# Nanobody design against a MarR family regulator

The target is a MarR family DNA-binding transcriptional regulator from Alphaproteobacteria.

Target sequence: MLATLFNTVPALVHDITRQVRYRFDARTRTIGVTRPQWRVLLVIARLDRPSQSEVAELLEVERITLCRMVDRLAEIGLVERRADPADRRVWRLHLTDKALPLIDRLSAIGEELESELLSVLTLEERDTLTDLLTRLRAGMASRDEDSAAADRNRAVA

Starting nanobody, numbered sequentially: EVQLVESGGGLVQPGGSLRLSCAASGRLSGLQAMGWFRQAPGKGRELVASIHINFTVTYYPDSVEGRFTISRDNAKRMVYLQMNSLRAEDTAVYYCAARKRIMEPDSVAYWGQGTQVTVSS

In silico complex, binder last:
Amino acid sequence: MLATLFNTVPALVHDITRQVRYRFDARTRTIGVTRPQWRVLLVIARLDRPSQSEVAELLEVERITLCRMVDRLAEIGLVERRADPADRRVWRLHLTDKALPLIDRLSAIGEELESELLSVLTLEERDTLTDLLTRLRAGMASRDEDSAAADRNRAVA
Amino acid sequence: EVQLVESGGGLVQPGGSLRLSCAASGRLSGLQAMGWFRQAPGKGRELVASIHINFTVTYYPDSVEGRFTISRDNAKRMVYLQMNSLRAEDTAVYYCAARKRIMEPDSVAYWGQGTQVTVSS
């Protein structure tokens, strides 16, 4: 509520993200898995056989909490743990074929919501918006790289 | 509309390898996957590999699992099929396909022209 009174770019992005999340959650209520569960599935789908630590870090949850979530997903046959060939103490997470229809459904819901969100924009405006957001994201990544390089230089000195 | 152009087919000995390429042009809006299908003489087209266009999720039927690998390069708008440990049964025309879904066989929206792969001793 208070964030919608501020028309700064970060405030608008936050409000839009919240509205999209709400609608996505509503459409996924009957999908057969909980919100925490499909969030894990989507992260595994995006990162391609990530370690449990990588998924926990991205989702900002404790490793034990993720371990319990993966246990439940494995029990229902949606995820498998496989040892990393290079380090057998590392578990890599793999989606099973049983998970693929869920990934298709989640992806379709995402496309539907994106289309609805963008319906008030022309095709040219959509392309411009994507370009602008991509440039903002790239600019933030460059500043992170510059900070890391500066830190390394100080450590050497 | 989407156009798909396959290349890389040919004659290979059993146990050999081939890499098929598919160049995609046009807008992929409404599509979520790319796939490779094959059609042996007198048979229908069967899916042999599928990959999501945005996620790293892949699907393979049992007949090719462990032998075939699908990959993509979005910057070059290319999809590849690496075929290893080829057998005579793999002889077919191979088609690149743009698909609405990763799993559903009837989800193909666009087909390529096909490229012949022949495995013989």
């Amino acid at each position: 509520m208070l964030a919608t009174l501020f028309n700064t770019v970060p405030a608008l992005v936050h409000d839009i993200t919240r509205q999209v999340r709400y609608r996505f959650d509503a459409r996924t209520r009957t999908i057969g898995v909980t919100r925490p569960q499909w969030r894990v599935l989507l992260v595994i789908a995006r990162l391609d056989r990530p370690s449990q630590s990588e998924v926990a870090e991205l989702l900002e949850v404790e490793r034990i909490t993720l371990c319990r979530m993966v246990d439940r997903l494995a029990e229902i046959g949606l995820v498998e743990r496989r040892a990393d060939p290079a380090d057998r103490r590392v578990w890599r997470l793999h989606l099973t074929d049983k998970a693929l229809p869920l990934i298709d459904r989640l992806s379709a819901i995402g496309e539907e919501l994106e289309s609805e969100l963008l319906s008030v924009l022309t095709l040219e405006e959509r392309d411009t918006l994507t370009d602008l957001l991509t440039r903002l994201r790239a600019g933030m990544a460059s500043r992170d790289e510059d900070s890391a390089a500066a830190d390394r230089n100080r450590a050497v000195a | 509309e989407v156009q798909l152009v396959e290349s890389g087919g040919g004659l290979v000995q059993p146990g050999g390898s081939l890499r098929l390429s598919c160049a995609a042009s046009g807008r992929l809006s409404g599509l979520q996957a790319m796939g490779w299908f094959r059609q042996a003489p007198g048979k229908g087209r069967e899916l042999v590999a599928s990959i999501h266009i945005n996620f790293t999720v892949t699907y393979y039927p049992d007949s090719v699992e462990g032998r075939f690998t699908i990959s993509r390069d979005n910057a070059k708008r290319m999809v590849y099929l690496q075929m290893n440990s080829l057998r005579a049964e793999d002889t077919a025309v191979y088609y690149c396909a743009a698909r609405k879904r990763i799993m559903e066989p009837d989800s193909v929206a666009y087909w390529g022209q096909g490229t012949q792969v022949t495995v013989s001793s």

All structures and outcomes below came from computational prediction, and real binding may differ.

## Step 1: F55I

The replacement F55I greatly reduced predicted binding. In CDR2, Phe55 had rested against target Leu42, Ala45, Arg46 and Ile103, whereas the variant could not be placed reliably. Isoleucine is also hydrophobic, but its shorter, branched side chain probably could not cover the same surface.

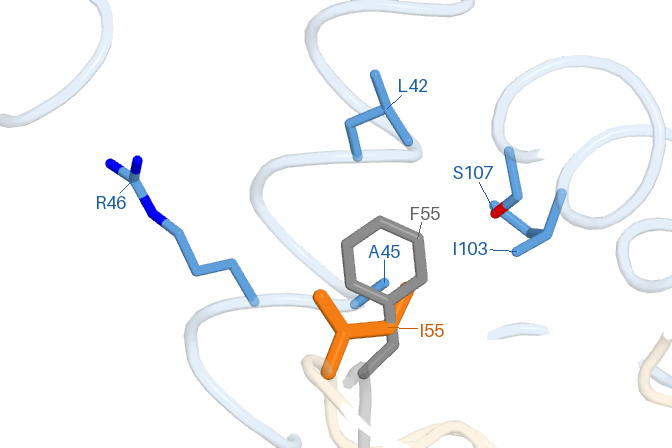
F55I beside target Leu42, Ala45, Arg46, Ile103 and Ser107, with the old side chain gray, the new one orange and target residues blue. Dashes in these pictures mark polar contacts in a single prediction; the text goes by what most predictions agree on, which may be fewer bonds.

## Step 2: M103Q

With M103Q, the design underperformed in silico. Met103 in CDR3 had touched target Leu100, and no dependable complex emerged with glutamine. A polar amide may have been a poor partner for that leucine, despite its similar length.

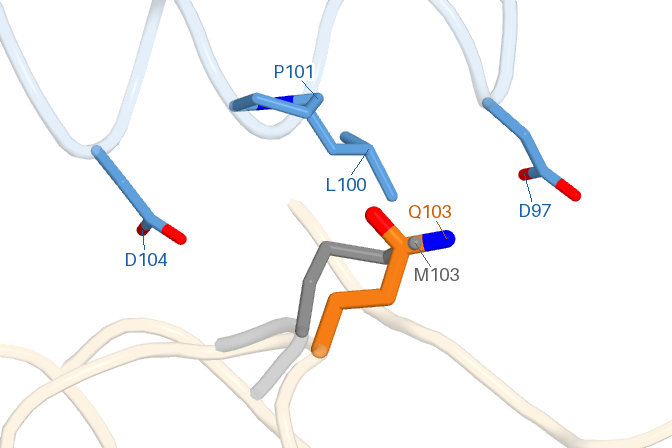
M103Q with target Asp97, Leu100, Pro101 and Asp104.

## Step 3: N54F/F55K/T56D

This triple replacement was far inferior by the score and left the binding mode uncertain. Asn54 had only grazed target Arg46, but Phe55 had covered a largely hydrophobic patch, and Thr56 had hydrogen-bonded to the target backbone at Ala45 and Asp48. Lysine on that patch or aspartate beside Asp48 could each have been costly.

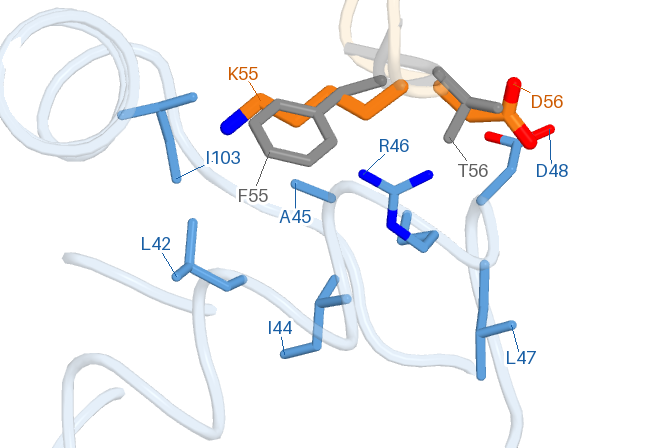
F55K and T56D, overlaid on the earlier pose, near target Leu42, Ala45, Arg46, Asp48 and Ile103.

## Step 4: Y59R

Predicted binding fell sharply with Y59R. Binder Tyr59 had lain against target Asp97 and Leu100. Arginine might have paired with the aspartate, but no convincing pose was found, suggesting that the ring against Leu100 mattered more.

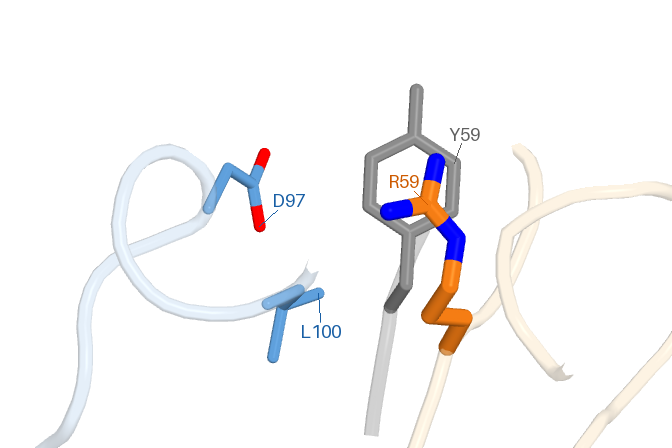
Y59R with target Asp97 and Leu100.

## Step 5: Y59F

Y59F left predicted binding essentially unchanged. Phenylalanine kept the contact with target Leu100 and lost the one with Asp97, so the tyrosine hydroxyl appeared dispensable. The starting design remained the baseline.

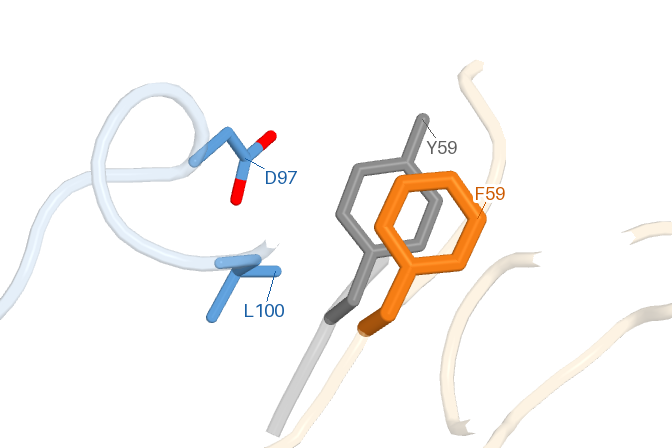
Y59F with target Asp97 and Leu100.

## Step 6: N54R

The N54R variant outperformed the starting design in silico and became the baseline. Where Asn54 had brushed target Arg46, the longer, positive arginine formed a salt bridge with target Glu111 and a hydrogen bond to Ser107, which plausibly explained the gain.

Elsewhere, the backbone of binder Gly30 gained a hydrogen bond to Glu111, and binder Ile102 met target Leu100. Binder His52 lost its bond to Ser107.

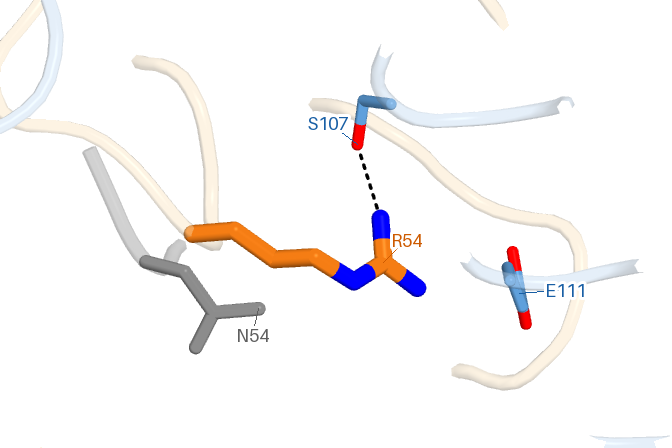
N54R with target Ser107 and Glu111.

## Step 7: S29D/G30A/Y59V

The modelled interaction became much weaker with S29D/G30A/Y59V, and its geometry was unresolved. In CDR1, Ser29 had skimmed target Glu111 and Gly30 had bonded to it. Aspartate may have repelled that glutamate, alanine may have strained the loop, and valine removed the ring beside target Leu100. Their effects could not be separated.

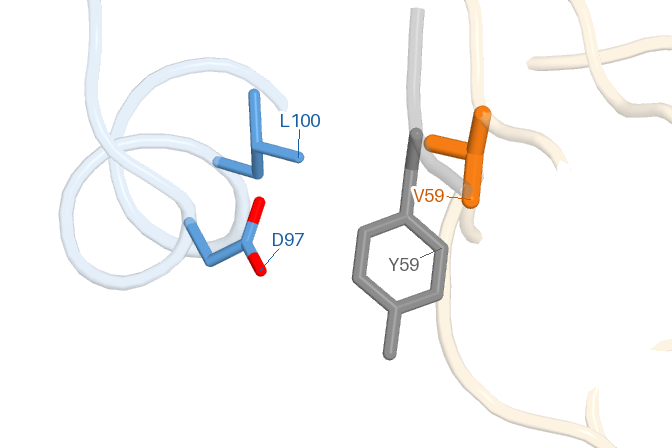
Y59V with target Asp97 and Leu100.

## Step 8: M103S

M103S reduced predicted binding. In this baseline, Met103 spanned target Asp97, Leu100 and Pro101. Serine kept the latter two contacts and hydrogen-bonded to target Asp104, while binder His52 regained its bond to Ser107. However, binder Val57 and Tyr59 lost touch with Leu100, and Ile102 no longer nestled against Asp104. The new bonds apparently did not repay the looser fit.

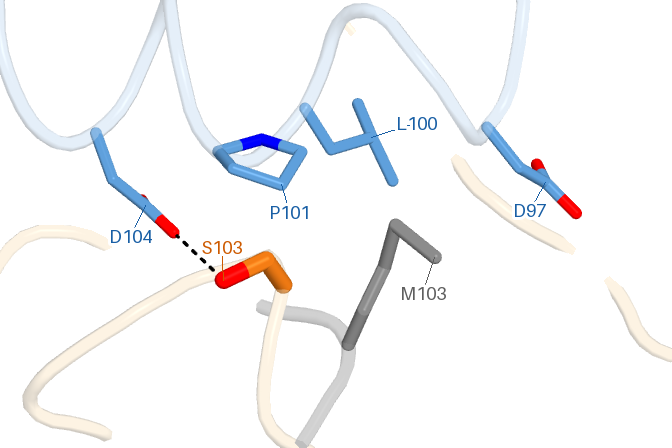
M103S with target Asp97, Leu100, Pro101 and Asp104.

## Step 9: M103I

M103I also proved inferior by the score. Isoleucine touched target Leu100 and Pro101 but not Asp97. Binder Tyr59 lost Asp97 too, and Ile102 lost Leu100, although binder Arg27 gained a salt bridge with target Asp127 and His52 bonded to Ser107. Hydrophobicity alone seemed insufficient, pointing to methionine's reach and flexibility.

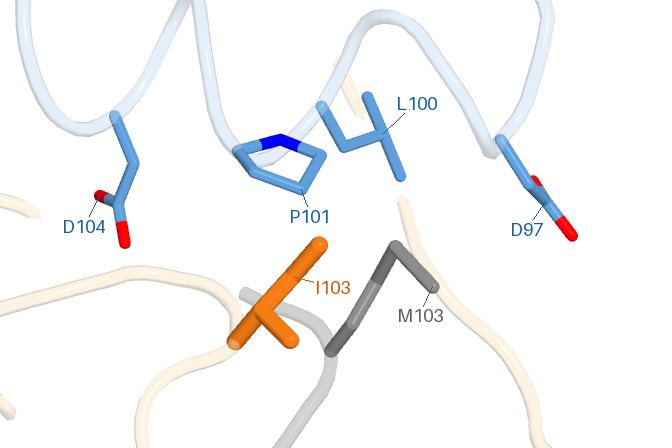
M103I with target Asp97, Leu100, Pro101 and Asp104.

## Step 10: Q32H

The Q32H design underperformed by a wide margin in silico. Gln32 in CDR1 had hydrogen-bonded to both target Ser107 and Glu111, but histidine bonded only to Glu111. Binder Ile102 lost target Leu100, while the Arg27 and His52 interactions of step 9 reappeared. A rigid ring may have bridged the two partners less well than a flexible amide, though the contacts did not fully explain so large a drop.

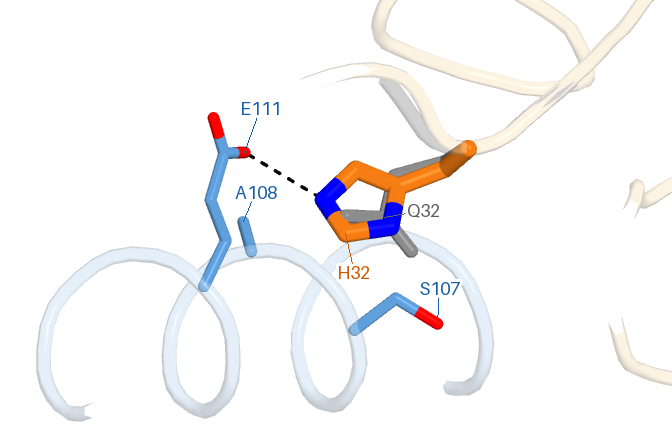
Q32H, with the old binder overlaid on the new pose, beside target Ser107, Ala108 and Glu111.

## Step 11: F55M

F55M weakened the modelled interaction. Methionine retained target Leu42, Ala45 and Arg46 but lost Ile103, and the same Arg27 and His52 gains did not compensate. Like isoleucine, it probably lacked the breadth of the phenyl ring.

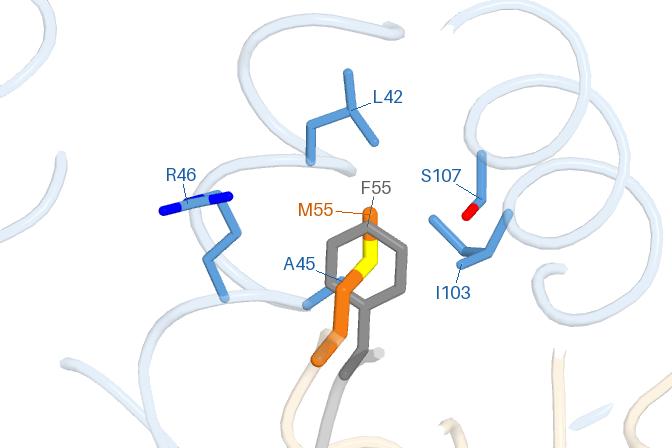
F55M with target Leu42, Ala45, Arg46, Ile103 and Ser107.

## Step 12: H52F/F55H/V57F

Predicted binding was greatly reduced by H52F/F55H/V57F, with no trustworthy pose. His52 had sat loosely by target Ile103, Asp104 and Ser107, and Val57 against target Ala45 and Leu100. Phenylalanines may have crowded those sites, or polar His55 may have suited the hydrophobic patch poorly.

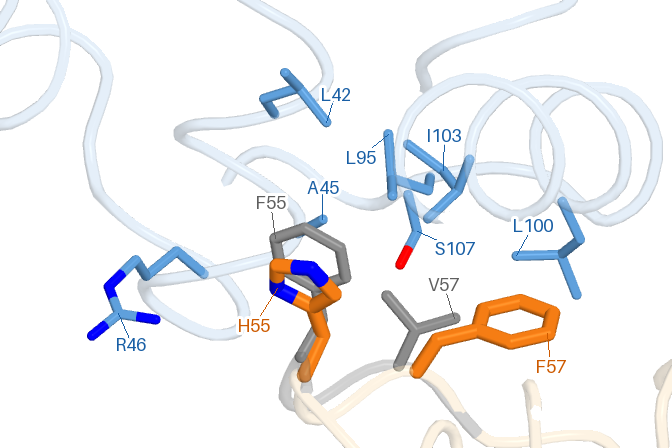
F55H and V57F, overlaid on the earlier pose, near target Leu42, Ala45, Arg46, Leu100 and Ile103.

## Step 13: R101I

By the score, R101I was far inferior, and the complex could not be modelled reliably. Binder Arg101 had made only light contact with target Asp104, which did not account for the loss. Its positive charge may have complemented this acidic surface, or it may have supported the shape of CDR3.

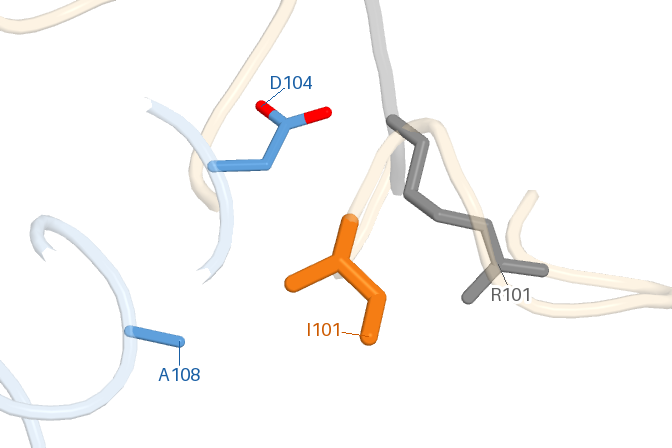
R101I with target Asp104 and Ala108.

## Step 14: G30N/R54F/T56G

Together, G30N/R54F/T56G made the modelled interaction much weaker and its arrangement uncertain. Gly30 and Arg54 had both engaged target Glu111, and Thr56 had bonded to the target backbone at Ala45 and Asp48. Phenylalanine could not reproduce the salt bridge, but no single replacement could be blamed.

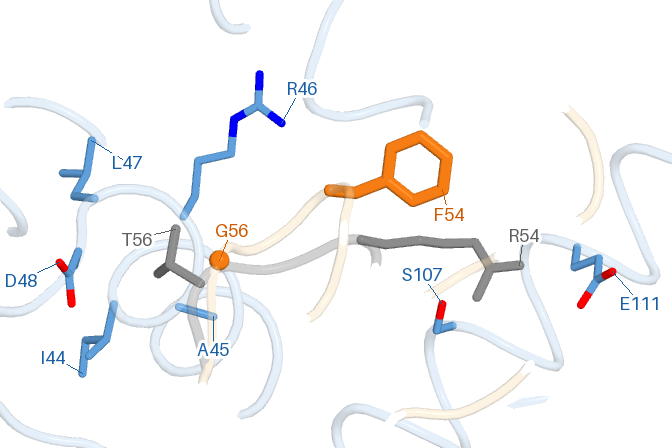
T56G and R54F with target Ala45, Arg46, Asp48, Ser107 and Glu111.

## Step 15: H52N/T56G/V57A

H52N/T56G/V57A greatly improved predicted binding and became the baseline. Asn52 turned histidine's marginal contacts into a hydrogen bond with target Ser107 and a close fit against Ile103. Gly56 gave up threonine's hydrogen bonds and only grazed target Ala45. Ala57 touched Ile103 instead of Ala45 and Leu100.

Binder Arg54 lost its salt bridge with Glu111 but settled against target Ser107 and Gly110. Phe55 no longer leaned on Ala45 and Arg46, and Gln32 gained a bond to the backbone of target Ala108. Smaller residues may have let CDR2 sit closer to the helix bearing Ile103 and Ser107, although the credit belonged to the set as a whole.

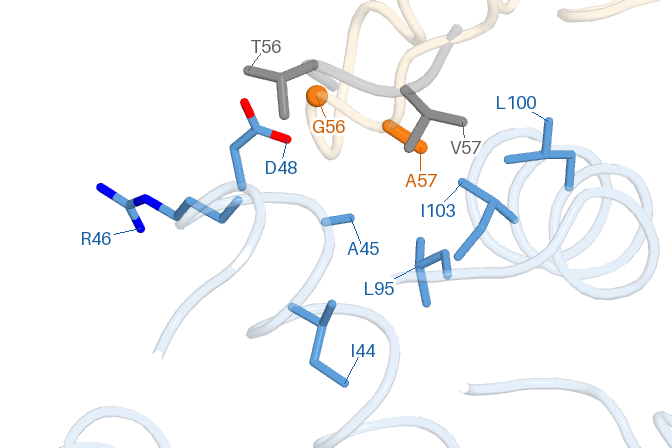
V57A and T56G with target Ala45, Arg46, Asp48, Leu100 and Ile103.

## Step 16: L28Y/A57Y/Y59R

The L28Y/A57Y/Y59R variant fell far below the new baseline in silico and had no well-defined pose. Leu28 had been in faint contact with target Glu111. Tyrosine may have been too bulky where Ala57 met target Ile103, and Y59R, costly alone in step 4, again removed the ring beside Leu100.

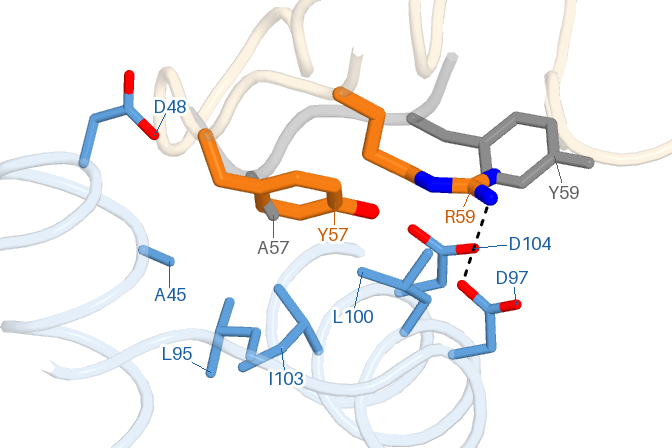
A57Y and Y59R with target Asp97, Leu100, Ile103 and Asp104.

## Step 17: L28Y

On its own, L28Y sharply reduced predicted binding, again without a credible pose, so it could have sufficed for the loss in step 16. Leucine's slight contact with target Glu111 offered little explanation. Tyrosine may instead have disturbed the conformation of CDR1.

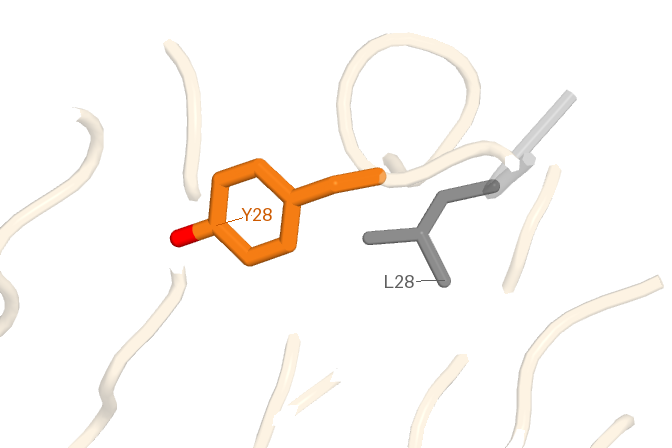
L28Y overlaid on the earlier pose, with no target residue close enough to be drawn.

## What the predictions favored

The best design came from step 15 and carried H52N/N54R/T56G/V57A. It far outperformed the start in silico, and its interface was predicted with confidence.

Final sequence: EVQLVESGGGLVQPGGSLRLSCAASGRLSGLQAMGWFRQAPGKGRELVASINIRFGATYYPDSVEGRFTISRDNAKRMVYLQMNSLRAEDTAVYYCAARKRIMEPDSVAYWGQGTQVTVSS

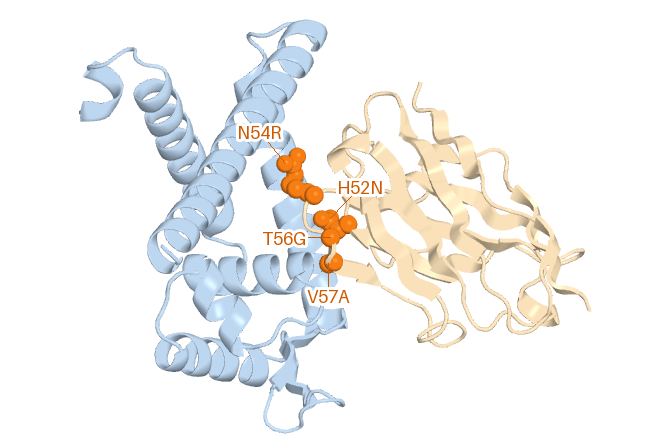
The final complex, with the target pale blue, the binder pale orange and the side chains that differ from the start as orange spheres.

The predictions favored hydrophobic cover for the target's nonpolar patch. Binder Phe55 lay against target Leu42, Ile103, Leu106 and Ser107, with a backbone hydrogen bond to Arg46. Target Leu100 was covered by binder Ile102, the long Met103 and an aromatic ring at position 59, where tyrosine and phenylalanine had served about equally.

The polar part of the site favored hydrogen-bonding and positive side chains. Binder Gln32 and Asn52 bonded to target Ser107, while Gln32 and the Gly30 backbone bonded to Glu111. Binder Arg54 ended in a salt bridge with target Glu114, and Arg101 lay beside target Asp104, which also bonded to the Ile102 backbone. Smaller residues at binder positions 52, 56 and 57 were favored as a group.

The predictions argued against giving up the phenyl ring at 55 or the aromatic ring at 59, and against polar or branched substitutes for Met103. They also disfavored His32, Ile101 and Tyr28, the last two showing that binder positions with little direct contact could still matter.